# Reading a nanobody interface, one substitution at a time

The target is a bacterial DUF2442 domain-containing protein, and the sequence shown may be only one domain of it. The binder is a nanobody, a single antibody domain that meets its target mainly through three loops: CDR1, CDR2 and CDR3. Both chains are numbered sequentially from their first residue, not by an antibody scheme.

Target sequence: MFYKVRDVKPCSNYELLVSFMNGETKLYAVAPLFRKWKPFEMLQSTKGLFEQVKVDAGGYGISWNDEIDLSCNELYHNGVPAR

Starting nanobody: QVQLQESGGGLVQAGGSLTLSCAVSGLPFPTYRMGWFRQAPGKEREFVAAIKWDGDTTYYTDSVKGRFTISRDNAKNTVFLQMNSLKPEDTAVYYCAARDTPFSFLVFYEKYYPYWGQGTQVTVSS

This is the structural model for those sequences.
């Protein structure tokens, strides 16, 4: 089962508001990844990069660039319900 | 149970072409990055190619760039390796591998792939 992303909005404090094609909306915290995975530190250190996030073709994930991305299922299972 | 099954290997003369396939079952294939690795006799297994879930973001080792093309069909849970202009040094067992972790730069390193196929032999004669 995979939970395709419809839309992603970058929010304050390195949170993402993720809308899924099944109608659900979740908040996903990116900040915990900064200590776990060094390439994610670029989202803090590179001005404007965090805000450049886009939904990948087919909704299978989101990307900031060719190195930094998250799968739709990561966002779904490790996000928390919004609202 | 997760299964990766390679096919399409064989004997081919230098300059020839082969298409490898890897059928995948038991995982949510469209959310997985897929990779091809190869192991020549007496050598360590090495990275060949990888493809992200979008089907467009691809990575290749330098020695195969321009000759090999990785692609995927998410509807059929299958990844492909088109190998053109084959050379004797391409002779190896080719392995399909799958991973679900978030970072594209880790596609080069076999230790980050939890799922592997059995391998298919490719032999390129001079």
């Amino acid at each position: 089962m995979f939970y395709k992303v419809r839309d992603v909005k970058p929010c304050s404090n390195y949170e993402l508001l993720v809308s899924f094609m099944n109608g659900e909306t979740k908040l996903y915290a990116v900040a915990p990844l900064f200590r776990k995975w060094k390439p994610f530190e670029m989202l803090q250190s590179t001005k404007g990069l965090f805000e450049q996030v886009k939904v990948d073709a087919g909704g299978y994930g989101i990307s900031w660039n060719d190195e930094i991305d998250l799968s739709c299922n990561e966002l779904y299972h490790n996000g928390v319900p919004a609202r | 149970q997760v299964q990766l099954q390679e096919s399409g290997g064989g004997l081919v003369q230098a300059g020839g072409s082969l298409t490898l396939s890897c059928a995948v079952s038991g995982l949510p294939f469209p959310t997985y990055r897929m990779g091809w690795f190869r192991q020549a006799p007496g050598k360590e297994r090495e990275f060949v190619a990888a493809i992200k879930w979008d089907g467009d973001t691809t990575y290749y080792t330098d020695s195969v760039k321009g000759r090999f093309t990785i692609s995927r069909d998410n509807a059929k849970n299958t990844v492909f390796l088109q190998m053109n202009s084959l050379k004797p040094e391409d002779t190896a067992v080719y392995y399909c591998a799958a991973r679900d972790t978030p970072f594209s730069f880790l596609v080069f390193y076999e230790k980050y792939y939890p799922y592997w196929g059995q391998g298919t032999q490719v032999t390129v004669s001079s």

Structures and effects on binding alike are best read as reasonable guesses from a prediction model; nothing here has been measured. The starting design has no trustworthy placement on the target, so none of its contacts can be named yet. It serves as the first working design, and each new design is compared with the best one so far.

## 1. K52R, P102A and S104E

What happens if CDR2 swaps one positive side chain for another (K52R), while CDR3 trades a proline for a smaller alanine (P102A) and a serine for a negatively charged glutamate (S104E)? A predicted loss, so the starting design stays. Neither the old residues nor the new ones have a reliable position against the target. The contacts therefore cannot explain the result, and the three substitutions cannot be told apart.

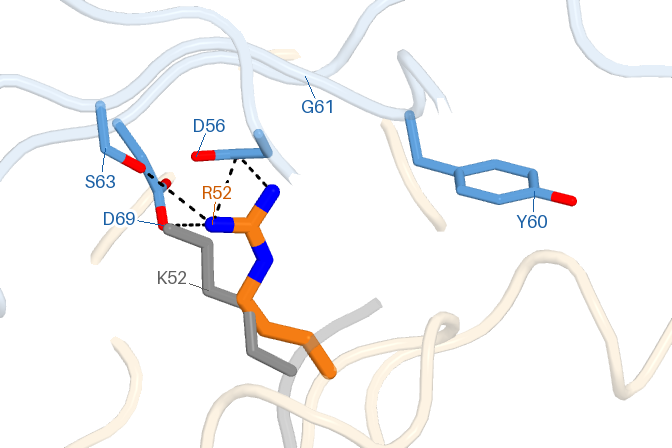
K52R, with the old side chain in gray, the new one in orange and target residues, including Asp56 and Asp69, in blue. Here and below, any dashes link polar atoms that lie close in one sampled model; the text follows the consensus of the predictions, so the two can differ.

## 2. F103D

Phe103 lies in CDR3 and is large, aromatic and greasy. How does the design fare with a small, negatively charged aspartate there? The answer is again a predicted loss, and Phe103 is kept. No contact is resolved before or after. Exchanging a greasy ring for a charge is a drastic change, which may be the reason, but no modelled contact confirms it.

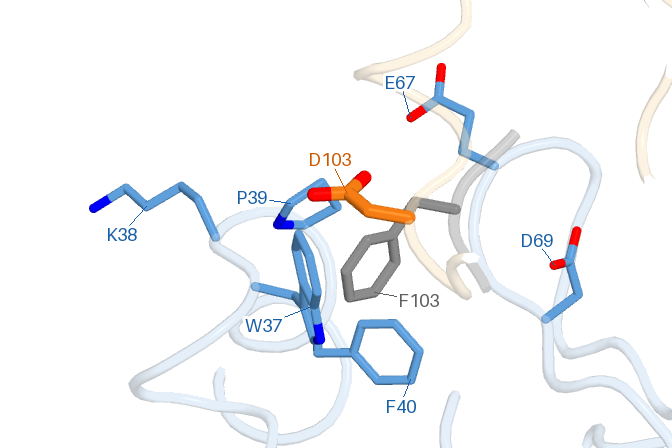
F103D, drawn with target residues including Trp37, Phe40 and Asp69.

## 3. P30Y, R33K and S104M

Now two CDR1 residues and one CDR3 residue change together: proline to tyrosine (P30Y), arginine to lysine (R33K) and serine to methionine (S104M). Does the trio help? It brings a predicted gain and becomes the working design.

Contacts can now be named. Tyr30 rests against the target's Phe2 and Tyr60, Lys33 forms a salt bridge with Asp69, and Met104 lies against Glu67, with a hydrogen bond between the two backbones. Opposite charges plausibly favor the Lys33 pairing, though the original arginine was positive too. Which substitution matters most remains open.

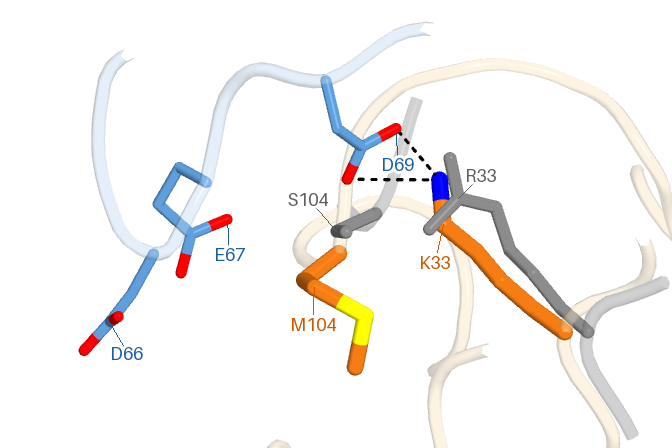
S104M and R33K, shown with the target's Asp66, Glu67 and Asp69.

## 4. K52R

With a placed interface to work from, what does K52R do alone? Essentially nothing: the predicted binding is unchanged, and Lys52 stays. The lysine forms salt bridges with the target's Asp56 and Asp69 and a hydrogen bond to Ser63. Arginine keeps the Asp69 bridge but loses the other two contacts. Retaining a positive charge beside Asp69 may be what holds the design level.

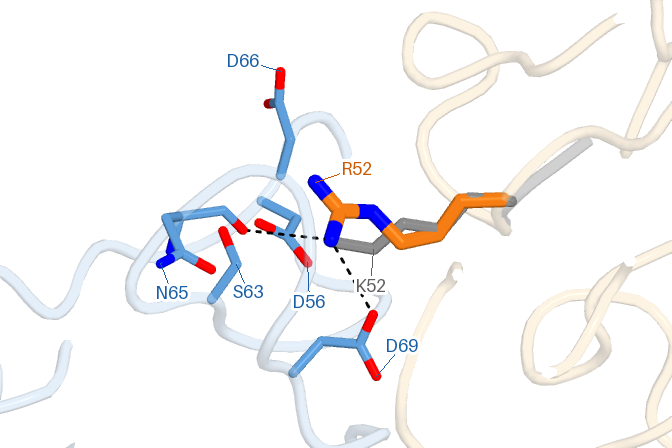
K52R, with nearby target residues including Asp56, Ser63 and Asp69.

## 5. D54S

Asp54 is also in CDR2. Does replacing its negative charge with a small, neutral serine change the outcome? No clear difference is predicted, so Asp54 remains. The aspartate sits close to the target's Asp56, an unfavorable pairing of like charges. Serine removes that clash and touches Ala57 instead, yet this apparent improvement does not show in the result.

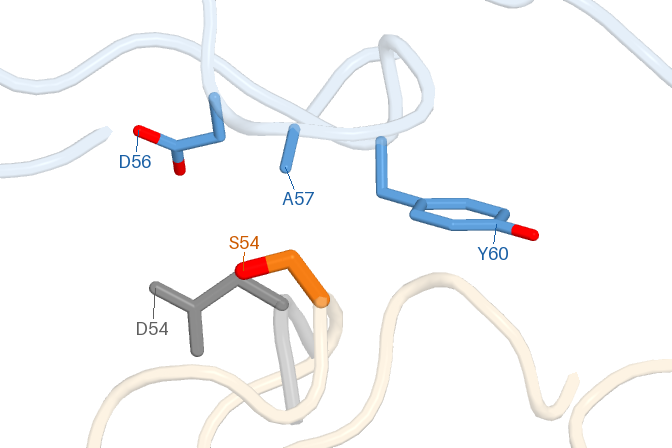
D54S, beside the target's Asp56, Ala57 and Tyr60.

## 6. Y30I and L106S

What if Tyr30 in CDR1 becomes isoleucine, greasy but not aromatic, while Leu106 in CDR3 becomes the small, polar serine? The pair brings a large predicted loss and is dropped. In the working design, Tyr30 rests on the target's Phe2 and Tyr60, and Leu106 on Trp37. The new design has no dependable placement, so both contacts go. Serine offers little greasy surface to Trp37, a possible contributor, but the two effects cannot be separated.

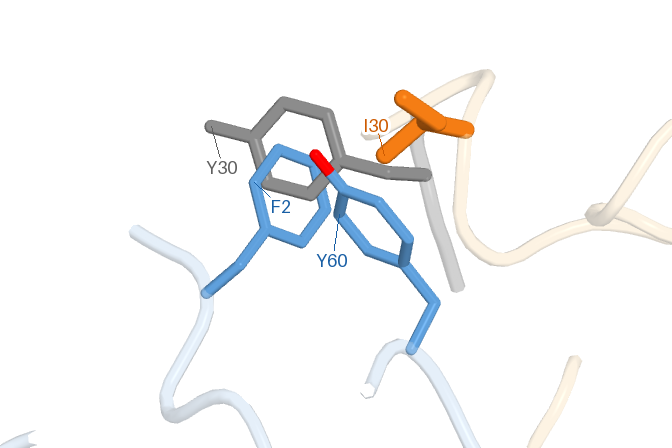
Y30I, next to the target's Phe2 and Tyr60.

## 7. Y30L, T31H and F103K

Consider three substitutions at once: leucine for Tyr30 and histidine for Thr31 in CDR1, plus lysine for Phe103 in CDR3. Where does that leave the design? Far behind, with a large predicted loss, and the working design stands.

Phe103 had been lying against the target's Trp37, Pro39, Phe40 and Ile68, with its backbone hydrogen-bonded to Asp69. Thr31 had touched Ser71 and Asn73, and Tyr30 had met Phe2 and Tyr60. None of these contacts can be placed with confidence afterwards. A charged lysine is probably a poor match for Phe103's greasy surroundings, though it shares the blame with two other changes.

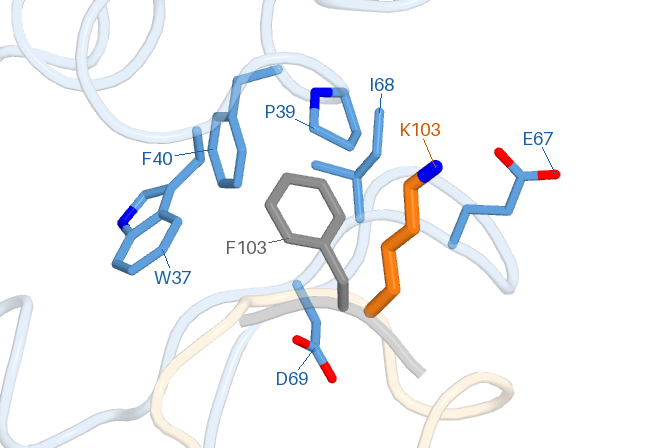
F103K, among target residues including Trp37, Pro39, Phe40 and Ile68.

## 8. Y59W, P102S and Y112F

Can CDR2 take a larger ring at Tyr59 (Y59W) while CDR3 loses a proline (P102S) and a tyrosine hydroxyl (Y112F)? Together these give a predicted loss, and none is kept. Tyr59 had made a hydrogen bond to the target's Glu67, and Pro102 had rested against Trp37 and Phe40; Tyr112 had no lasting contact. The variant cannot be placed reliably. Serine is more polar than proline, which may suit the two aromatic rings less well, but the combination hides each share.

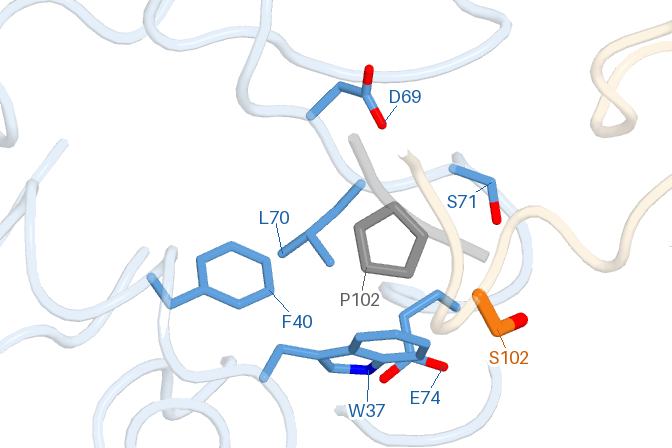
P102S, with the variant laid onto the earlier design's pose, near the target's Trp37 and Phe40.

## 9. F103M

Position 103 returns, this time alone. Is methionine, greasy and flexible but without a ring, an adequate stand-in for phenylalanine? It is not expected to be: the design shows a predicted loss, and Phe103 stays. The old contacts with Trp37, Pro39, Phe40 and Ile68, and the backbone hydrogen bond to Asp69, have no confident replacement. Since methionine is also greasy, greasiness alone does not seem to be enough here.

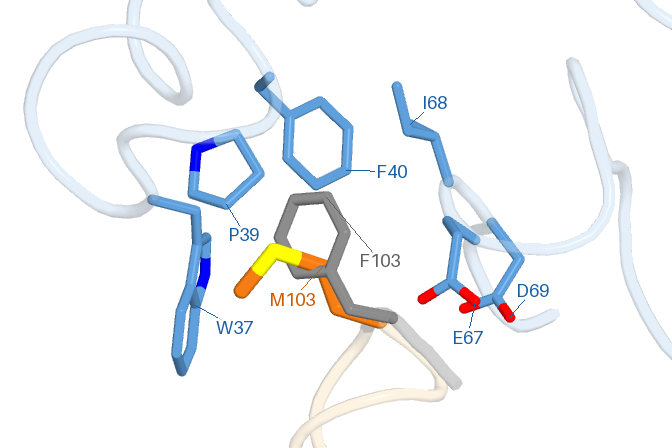
F103M, shown with target residues including Trp37, Phe40 and Asp69.

## 10. Y30M and T101F

What follows when Tyr30 becomes methionine in CDR1 and Thr101 becomes the much bulkier phenylalanine in CDR3? A large predicted loss follows, and both substitutions are discarded. Tyr30's contacts with Phe2 and Tyr60 and Thr101's contact with Trp37 are no longer reliably placed. The added bulk at 101 may be hard to fit, but Y30M could equally be responsible.

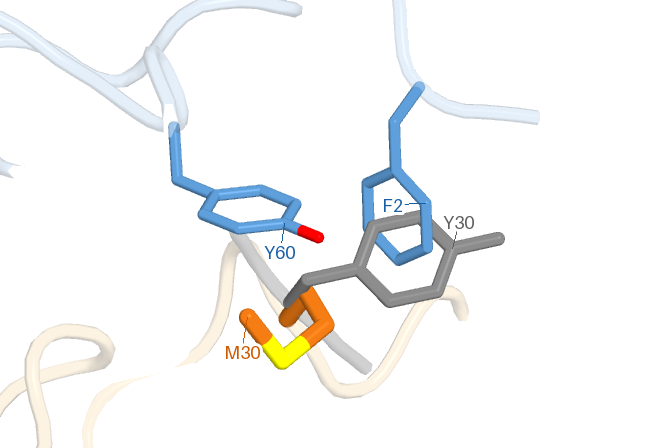
Y30M, facing the target's Phe2 and Tyr60.

## 11. Y30P

Position 30 began as proline. With Lys33 and Met104 now in place, what does restoring that proline do? It yields a large predicted gain, and Pro30 enters the working design. Like tyrosine, proline rests on the target's Phe2 and Tyr60. Neighboring Thr31 shifts its contacts from Ser71 and Asn73 to Phe2. Proline is compact and rigid, which may help CDR1 hold its shape, but the contact list alone does not account for so large a change.

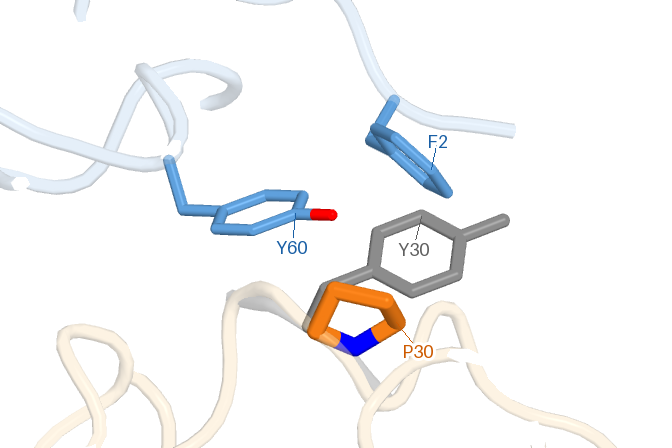
Y30P, against the target's Phe2 and Tyr60.

## 12. R99L and F103I

Two CDR3 residues change here: positively charged Arg99 to leucine, and Phe103 to the smaller, branched isoleucine. How does the pair do? It gives a predicted gain and is carried forward.

Position 99 has no steady contact with the target before or after. Ile103 keeps Trp37, Pro39 and Phe40 but gives up Ile68 and the backbone hydrogen bond to Asp69. Pro102 now makes a backbone-to-backbone hydrogen bond with Asp69, while Tyr59 loses its bond to Glu67. Contacts are both won and lost, so they do not settle the cause, and neither substitution can claim the gain.

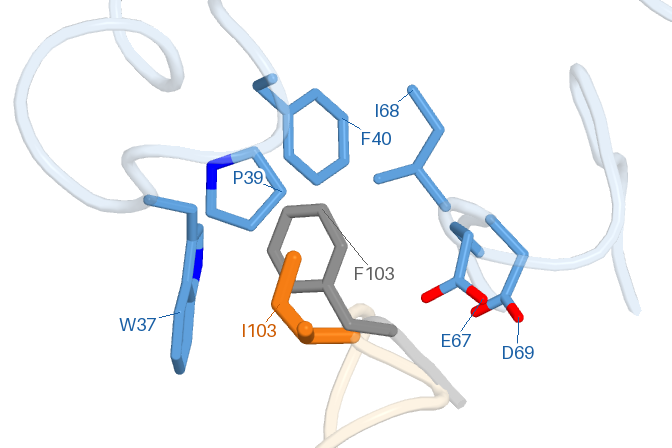
F103I, with target residues including Trp37, Pro39, Phe40 and Ile68.

## 13. T101I and F105S

Suppose CDR3 gains a greasy isoleucine at 101 and exchanges Phe105 for a small, polar serine. Does the balance shift? Hardly: the prediction is level, and the working design is retained. Thr101 only grazes Trp37 and Asp69, whereas Ile101 rests firmly on Trp37. Ser105 gains hydrogen bonds to Glu67 through both backbone and side chain. Against that, CDR1 loses the contacts of Pro28 and Thr31 with Phe2, which may offset the gains.

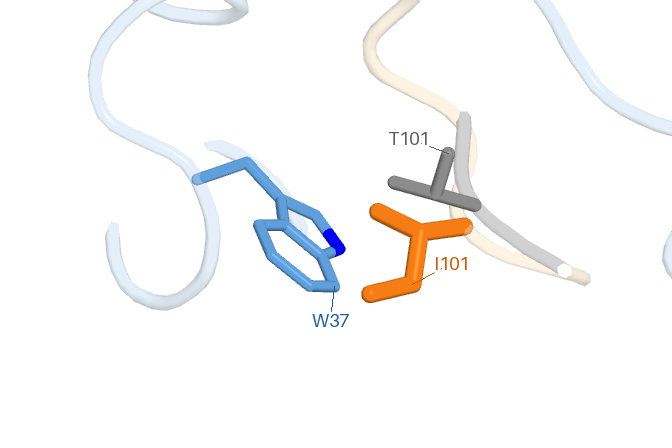
T101I, beside the target's Trp37.

## 14. Y59W and L106V

Tryptophan is tried again at position 59 in CDR2, now alongside a slightly smaller greasy residue at 106 in CDR3. Does this setting suit it? The design takes a large predicted loss and is set aside. Tyr59 had made a hydrogen bond to the backbone of Asp66, and Leu106 had only a slight contact with Trp37. Neither new residue is placed with confidence. Losing the tyrosine's hydrogen bond is one plausible reason, but L106V is not ruled out.

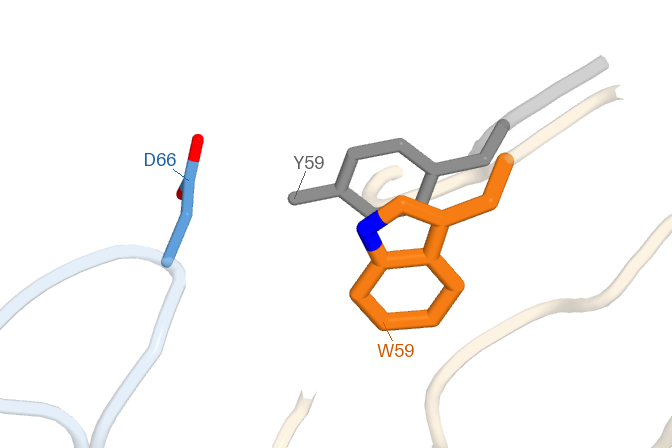
Y59W, near the target's Asp66.

## 15. K52R, T101I and P114A

What if the arginine at 52 and the isoleucine at 101 are combined with alanine in place of Pro114, late in CDR3? A predicted loss results, and nothing is adopted. Arg52 keeps its salt bridge with Asp69 and gains a hydrogen bond to the backbone of Asn65, but gives up the bridge to Asp56. Ile101 and Leu106 both rest on Trp37, and position 114 touches nothing steadily. Losing one charge pairing may matter, though several contacts improve and the cause is unclear.

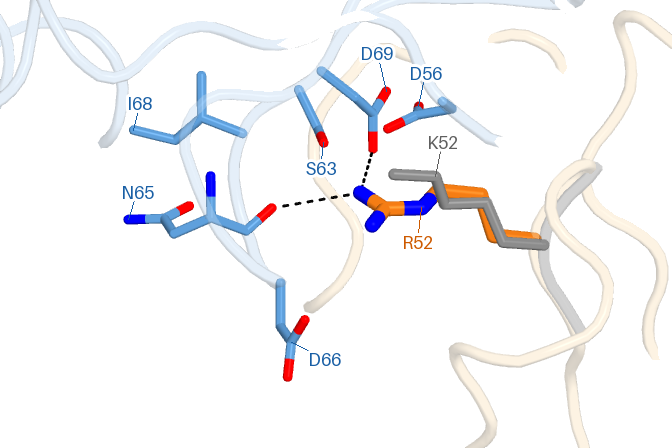
K52R, among target residues including Asp56, Asn65 and Asp69.

## 16. D54L and I103L

Can leucine serve at both Asp54 in CDR2 and Ile103 in CDR3? The pair brings a predicted loss and goes no further. Leu54 removes the like-charge pairing with Asp56 and touches Ala57 and Tyr60. Leu103 keeps Ile103's contacts and adds Ile68 and a backbone hydrogen bond to Asp69. Only Asn74's contact with Tyr60 disappears. On paper the interface looks richer, so the contacts do not explain the result.

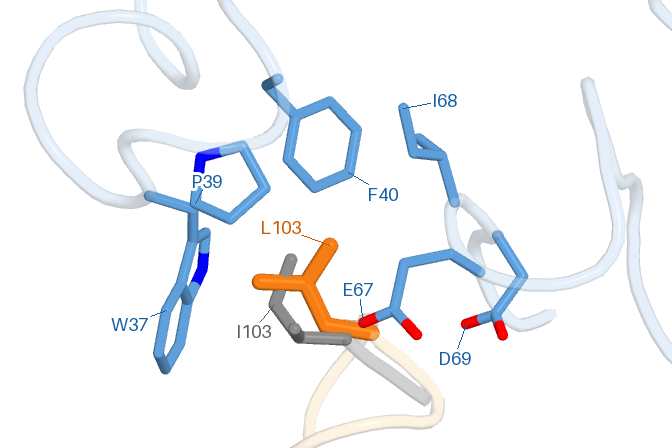
I103L, with the target's Trp37, Pro39, Phe40 and Ile68 among the residues drawn.

## 17. T101I

Isoleucine at 101 has appeared only in company so far. What does it do by itself? It produces a predicted loss, and Thr101 stays. Ile101 again rests on Trp37, but Pro28 and Thr31 both lose Phe2, while Thr31 picks up Asn73. The stronger contact in CDR3 may not repay what CDR1 gives up.

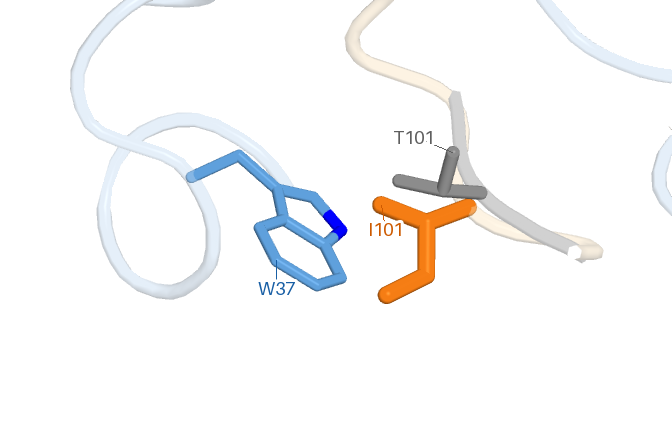
T101I, shown with the target's Trp37.

## 18. P30L, D54W and D56V

Finally, greasy side chains replace Pro30 in CDR1 and both Asp54 and Asp56 in CDR2. How does the design respond? With a large predicted loss, leaving the working design as it was. Leu30 keeps Phe2 but loses Tyr60. Trp54 reaches Tyr60, yet Trp53 loses the target's Asp56 and Asn74 loses Tyr60. Position 56 has only a faint contact with Ala57 either way. The bulky Trp54 may disturb its neighbors, but three changes share the result.

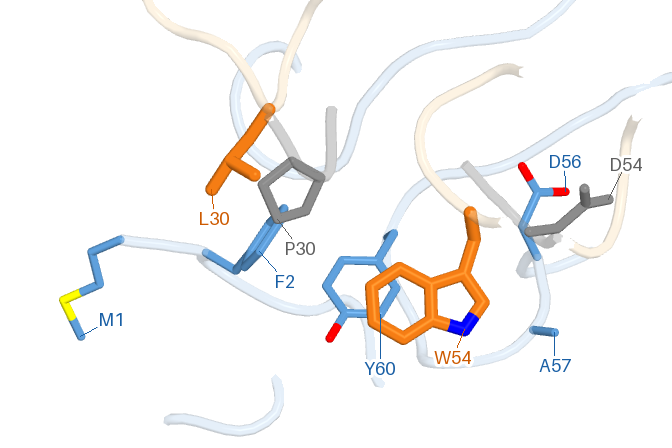
D54W and P30L, near the target's Phe2, Asp56, Ala57 and Tyr60.

## The best design and what this target wants

The best design is the one adopted at R99L and F103I. It differs from the start by R33K, R99L, F103I and S104M, and its predicted gain over the start is large.

Final nanobody: QVQLQESGGGLVQAGGSLTLSCAVSGLPFPTYKMGWFRQAPGKEREFVAAIKWDGDTTYYTDSVKGRFTISRDNAKNTVFLQMNSLKPEDTAVYYCAALDTPIMFLVFYEKYYPYWGQGTQVTVSS

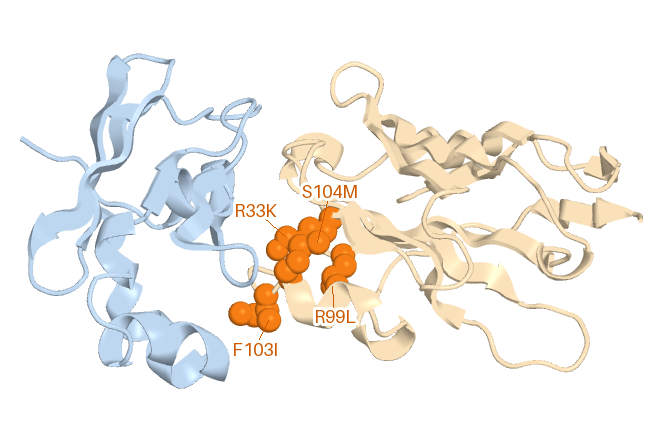
The whole final complex, with the target in pale blue, the binder in pale orange and the side chains that differ from the start as orange spheres.

The predictions favor positive charge facing the target's acidic residues. Lys33 pairs with Asp69, and Lys52 with Asp56 and Asp69. Arginine at 52 is level when tried alone, and appears in losing designs only with other changes.

In CDR1, a compact proline at 30 is favored over tyrosine. Isoleucine, leucine and methionine all accompany large losses there, though never alone. In CDR2, Trp53 spans Asp56, Tyr60, Gly61 and Asp69 to Ser71. It was never varied, so its importance is inferred from contacts only. Tyr59 offers a hydrogen bond to the backbone of Asp66, and both designs with tryptophan there lose, again in company.

In CDR3, greasy residues at 102 and 103 suit the surface formed by Trp37, Pro39 and Phe40. Shape seems to matter at 103 as well: methionine loses alone, and isoleucine gains only alongside R99L. Met104 sits against Glu67, and the design with glutamate there loses, with two other changes.

What is best avoided is charge at 103, where aspartate loses alone and lysine loses in a group. Be wary, too, of adding grease simply to gain a contact: isoleucine at 101 does not help, and leucine or tryptophan at 54 appears only in losing combinations. Here, a new contact is no guarantee of a better predicted binder.